The site on this bacterial DUF7832 domain-containing protein posed a problem of mixed chemistry. Its many aspartates and glutamates, costly to strip of water, lay among aromatic side chains and backbone groups open to hydrogen bonding.

Target sequence: MSNPIVYDKAKYHYGGDYPEGLADEQAFVHTGLYLGWIIDHGLHSDFLAEEPELIERFKAREITGPQVYEAWDGCLIDDMLSDEGNAFSKDYFDFERGRYLADYEELLAGGLPSLYHVQDTWANYDRLKARVDERYAVWKRRARYPAWQFWRR

Starting minibinder, 94 residues: IEEEIRRLVAFYRRLADLVERIEGRGGEPPRPMRRVVQRFHQYYREFLQAMEANAGGSEARRQRIRARFLRRLQRLGRIVDADEIAALARRAAQ

The predicted pose of the binder on its target:
Amino acid sequence: MSNPIVYDKAKYHYGGDYPEGLADEQAFVHTGLYLGWIIDHGLHSDFLAEEPELIERFKAREITGPQVYEAWDGCLIDDMLSDEGNAFSKDYFDFERGRYLADYEELLAGGLPSLYHVQDTWANYDRLKARVDERYAVWKRRARYPAWQFWRR
Amino acid sequence: IEEEIRRLVAFYRRLADLVERIEGRGGEPPRPMRRVVQRFHQYYREFLQAMEANAGGSEARRQRIRARFLRRLQRLGRIVDADEIAALARRAAQ
């Protein structure tokens, strides 16, 4: 039995070195926006879909990705993602090796005291989505063609 | 499956008791611990209701209800870790 992959927990942020006076809910935004993107691309698992009203309300734009993430207790874990969702997230989202946080800060956190100050808005989600769509398209081409077939990438 | 459910239910009941002891003294348990206990009570209530509604149903359907509940209980164990549980127990003993 392999150990589960934990991509993020909001408690690591609001329970750690966190801006004084900032609401705990701001610790959910960076990973919650990504979870929204996962749902929009059908990269979530059947387990996540056992809360179908959350999925339906997100798709209807009645709640945000961070609100879905909070309903899942601020834990992004591999059992929430499809096989492809996990494959992409291990490459892109992984905080140690991936580019997600760098892209996030570059796009949304300019001029802010920290990435935690990025507001949960549909405008921010749409900006993030555009970048993640590009990263995902590139990733899919690389995953389709192994490195020895670099001319097809 | 049924034995593992019984073990996990007993475990989460003990966690709920620790939270209750802290709250009974006016303390505030950590947010992740409160959420785990809240979720446990929700999932257990839903499980019991689903089993009652399907008392006359097929064994296959009843096993799917148990499997769903087990998966949810196992998920809850990933929200908090052993260090947090030990800290909670120490606080409850004070």

All structures and binding effects described here were computed, not measured. The binder met the site mainly through arginines on helices 2 and 3. Each step edited the baseline, the best design so far, which at first was the starting sequence.

Step 1, R68A+R71E, was flagged for lower predicted affinity. Both helix 3 arginines had formed salt bridges with target E50, and binder R71 had also rested against target F47. The variant could not be placed reliably and was dropped. Removing positive charge and adding an acid near target E50 probably hurt, though the edits were not separated.

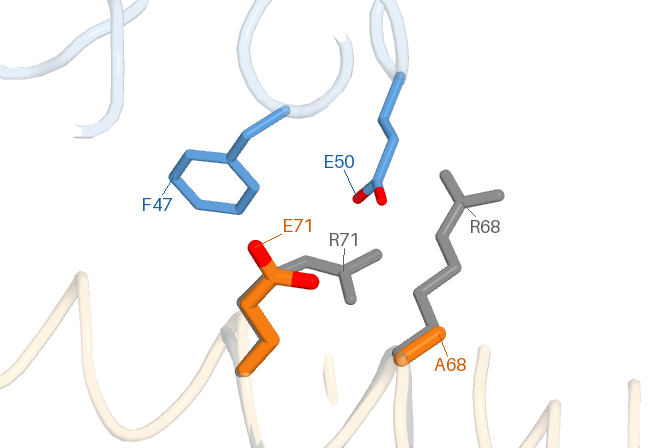
R68A+R71E is laid onto the baseline pose, with old side chains gray, new ones orange and target F47 and E50 blue. Dashes in these pictures mark polar contacts in a single prediction; only those that persist from model to model count as bonds in the text.

Step 2 made R61E, and all told the variant was predicted to bind no differently. Neither side chain at this helix 3 position held a lasting target contact, which likely explains why reversing the charge was tolerated. The baseline stood.

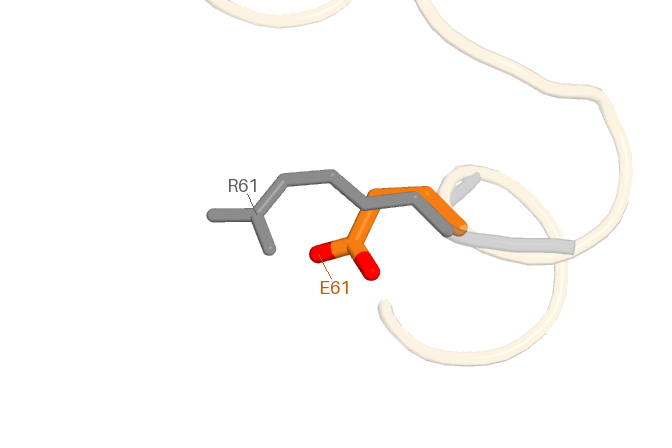
R61E is shown, with no target residue near enough to draw.

With R78F+V80E in step 3, the modelled complex seemed more loosely bound. Binder R78, on helix 3, had lain against target P4 and I77, paired with D79 and made a backbone hydrogen bond to K9. Binder V80, in a loop, had only grazed target K11. No dependable pose emerged to show which edit mattered, and neither was kept.

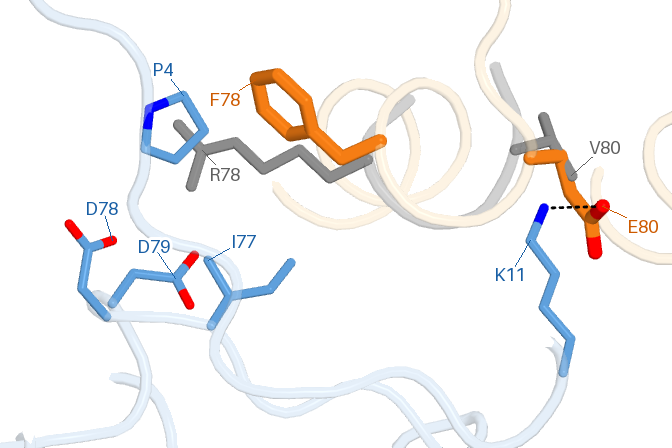
R78F+V80E is shown with target P4, K11, I77, D78 and D79.

Step 4 evaluated P32I+R78H, and the predicted effect was neutral. On helix 2, binder I32 lost the proline's contact with target K11. Binder H78 kept target P4 and the backbone bond to K9 but gave up I77 and D79. The pose shifted, taking binder R31 off target Y14 and D24. These losses did not explain the even result, and the baseline stayed.

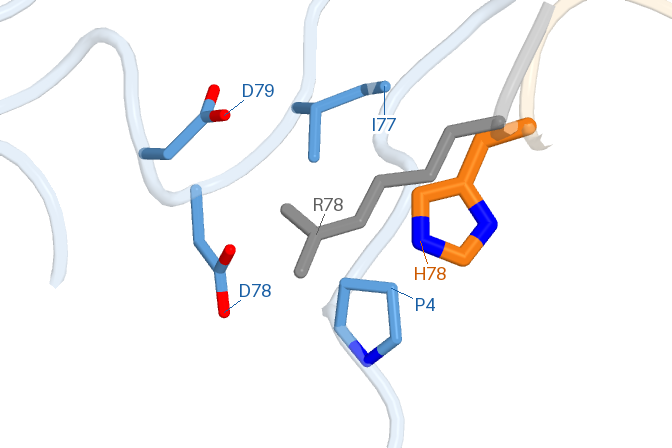
R78H is shown with target P4, I77, D78 and D79.

In step 5, R72M made for an unchanged binder in the prediction. This helix 3 position traded a salt bridge with target E51 for packing against F47 and W72. Elsewhere, binder Y43 gained a hydrogen bond to target D73, while binder R31 lost target E70. Gains and losses plausibly cancelled, and the edit was not retained.

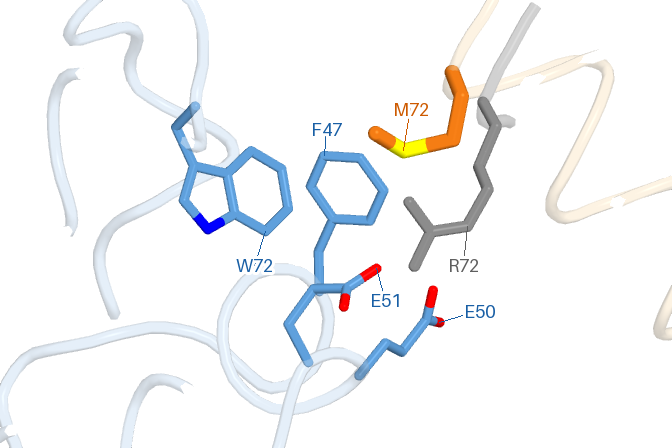
R72M is shown with target F47, E50, E51 and W72.

Step 6, R72K, registered flat predicted affinity. The shorter lysine lost the bridge to target E51 and merely brushed E50. As with methionine, this suggested that the bridge was dispensable. The baseline kept its arginine.

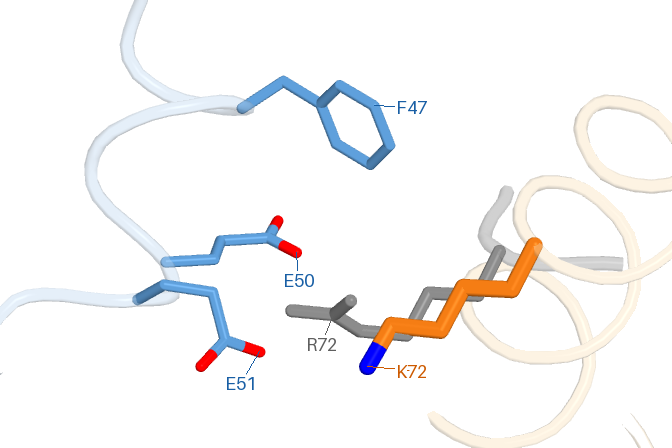
R72K is shown with target F47, E50 and E51.

Step 7 introduced R75D, and overall the variant was predicted to bind more weakly. Binder R75, on helix 3, had lain against target F47 and W72, hydrogen-bonded to the C75 backbone and paired with D79. In that arrangement, a short acid would probably lose packing and repel target D79. The variant had no trustworthy pose and was discarded.

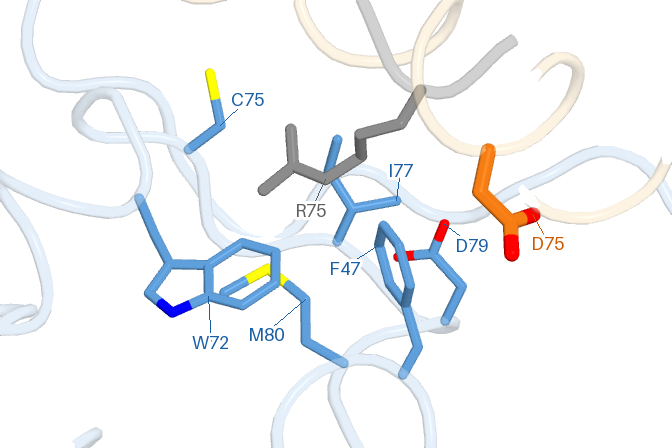
R75D is shown with target F47, W72, C75, I77, D79 and M80.

With V80D in step 8, the computed complex appeared less tightly bound. The binder's loop valine had scarcely reached target K11, and the variant's placement was uncertain, so contacts did not explain the loss. An added acid may have been unwelcome near so acidic a surface. Valine remained.

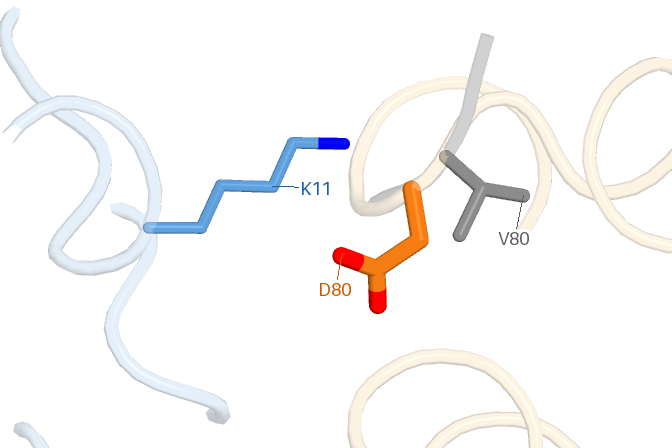
V80D is shown with target K11.

Step 9 assessed R39K+R75D, and the computed call was neutral. On helix 2, binder K39 paired with target E70 in place of the arginine's contacts with A71 and D73. Binder D75 touched only target W72. The pose shifted, bringing binder P32 and R35 against target Y14. This rearrangement may have offset the cost of R75D alone, but the baseline was not replaced.

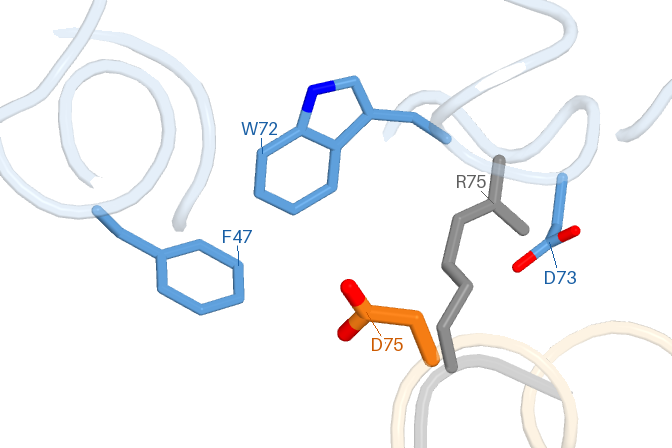
R75D is shown with target F47, W72 and D73, the old binder laid onto the new pose.

In step 10, R31Y made for a worse predicted binder. Binder R31, on helix 2, had leaned on target Y14 and formed salt bridges with D24, E25 and E70. An uncharged tyrosine presumably could not satisfy this acidic cluster. No reliable pose was found, and the edit was set aside.

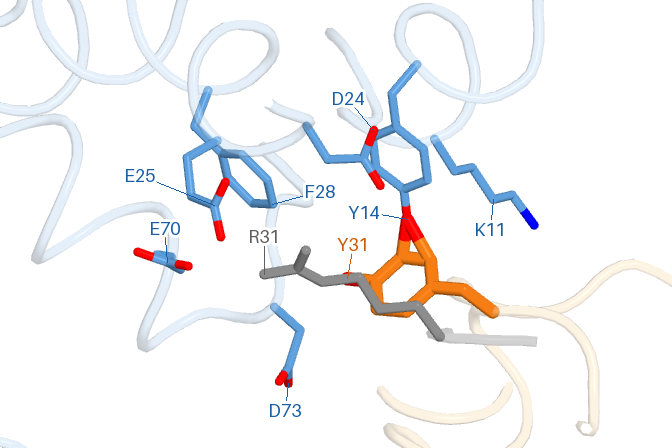
R31Y is shown with target residues including Y14, D24, E25 and E70.

For step 11, R75Q+R78M, predicted affinity was down. Both binder arginines had paired with target D79, and neither replacement carried a charge. Leaving that acid without a partner was a possible cause, although the variant's pose was unresolved and neither edit could be singled out. The baseline held.

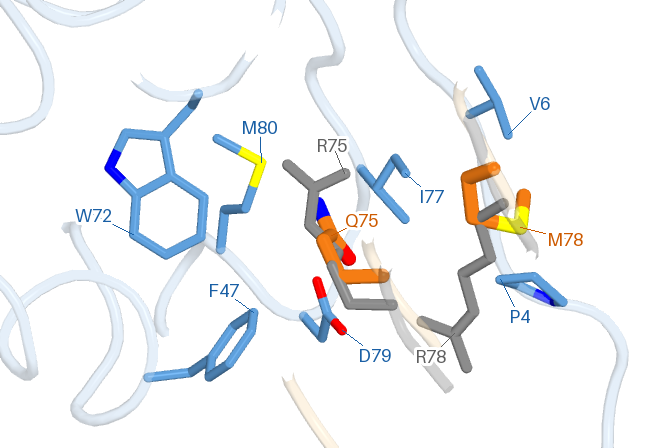
R75Q+R78M is shown with target residues including P4, F47, W72, I77 and D79.

Step 12 combined R72H+R75L, and all told the variant was expected to bind more weakly. It could not be positioned with confidence and was dropped. The binder's earlier tolerance at position 72 cast suspicion on L75, which could not replace the arginine's bonds to target C75 and D79, but that edit was not isolated.

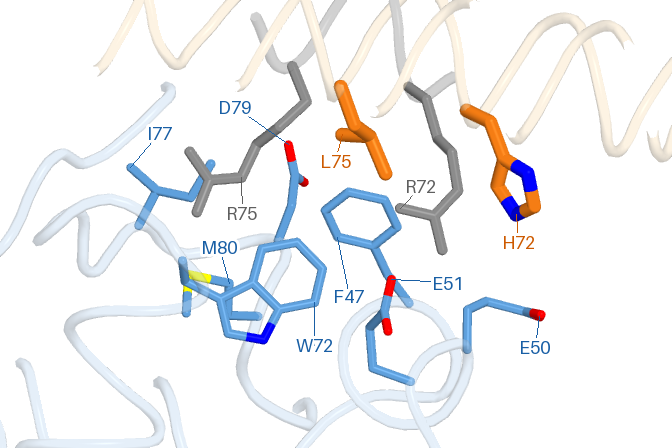
R72H+R75L is shown with target residues including F47, E51, W72 and D79.

With R78F in step 13, the modelled complex seemed more tightly bound. Binder F78 gave up the salt bridge to target D79, kept the backbone bond to K9 and extended its packing from P4 and I77 to V6. Binder R75 also reached target M80. The ring appeared to suit this nonpolar patch, which implicated V80E in the loss at step 3. This variant became the baseline.

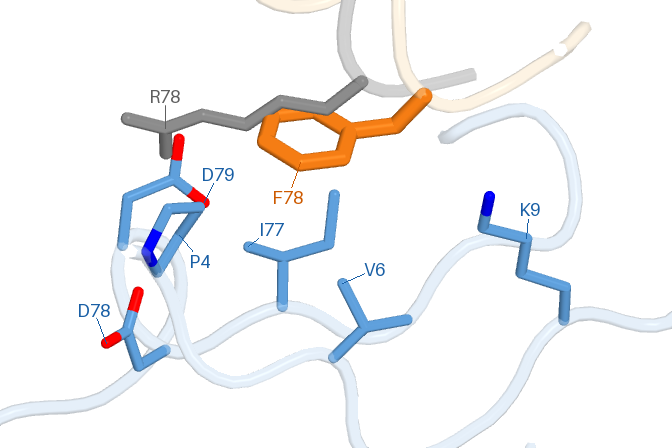
R78F is shown with target P4, V6, K9, I77, D78 and D79.

Step 14 evaluated F78R+I79N, and the predicted effect was strongly favorable. Restored binder R78 regained target D79 while losing P4 and V6. Next to it on helix 3, binder I79 had only packed against target D73, whereas N79 hydrogen-bonded to that residue's backbone and kept the backbone bond to target K11. A small amide probably suited this polar spot better than a branched hydrocarbon. The pose shifted, settling binder P32 onto target Y14 and G15, while binder R31 bonded to the target Y14 backbone and released E25 and E70. Both edits entered the baseline.

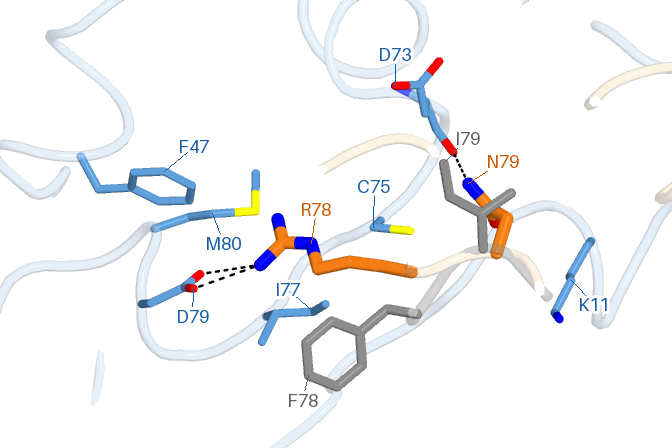
F78R+I79N is shown with target residues including K11, D73, I77 and D79.

In step 15, R91Q left the binder's predicted strength unchanged. Neither arginine nor glutamine engaged the target steadily from this helix 4 position, so there was apparently little to gain or lose. The edit was not carried forward.

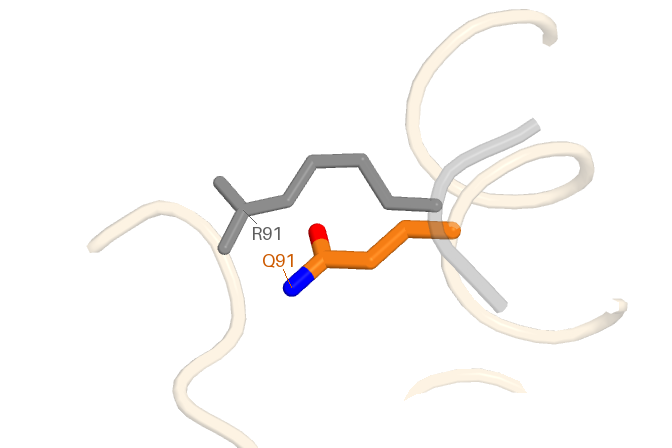
R91Q is shown, with no target residue within drawing range.

Step 16, A55R+R61A, came out flat in predicted affinity. Binder positions 55, in a loop, and 61, on helix 3, had no persistent target contact before or after. Binder R72 lost its bridge to target E51, again without evident cost. The baseline stood.

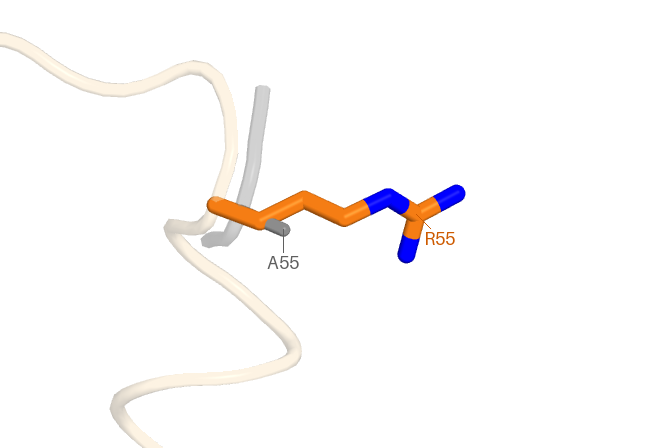
A55R is shown, with no target residue close enough to appear.

The best design was the one from step 14. Because F78R undid R78F, it differed from the start only by I79N, so its large predicted gain over the start traced to that edit.

Final sequence: IEEEIRRLVAFYRRLADLVERIEGRGGEPPRPMRRVVQRFHQYYREFLQAMEANAGGSEARRQRIRARFLRRLQRLGRNVDADEIAALARRAAQ

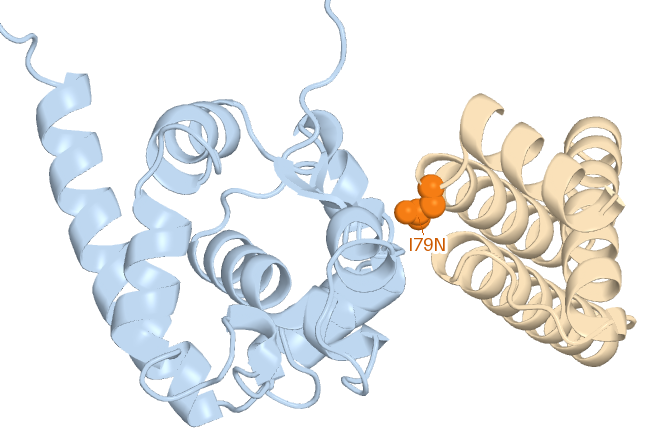
The whole final complex is shown with the target pale blue, the binder pale orange and the side chain changed by I79N as orange spheres.

The predictions favored a binder that met this target's acids with arginines and also hydrogen-bonded to its backbone. The clearest preference was for asparagine at binder position 79, bonded to target K11 and D73. In the confidently modelled final interface, binder R31 engaged target Y14 and D24, binder R35 paired with target E25 and E70, and binder R39 and Y43 met target D73. Binder R75 offered both length and charge, lying on target F47 and W72 while pairing with E51. Binder R68 and R71 paired with target E51 and E50, and binder E84 with target K11. Of these, binder R35, Y43 and E84 were never varied. At binder position 78, phenylalanine was preferred alongside I79, but only arginine was tried alongside N79.

Binder positions 55, 61, 72 and 91 tolerated the changes tried. The predictions disfavored tyrosine at binder position 31, acids at 80 and the combined edit R68A+R71E. They also disfavored each variant lacking binder R75, except the one that carried R39K and adopted a shifted pose.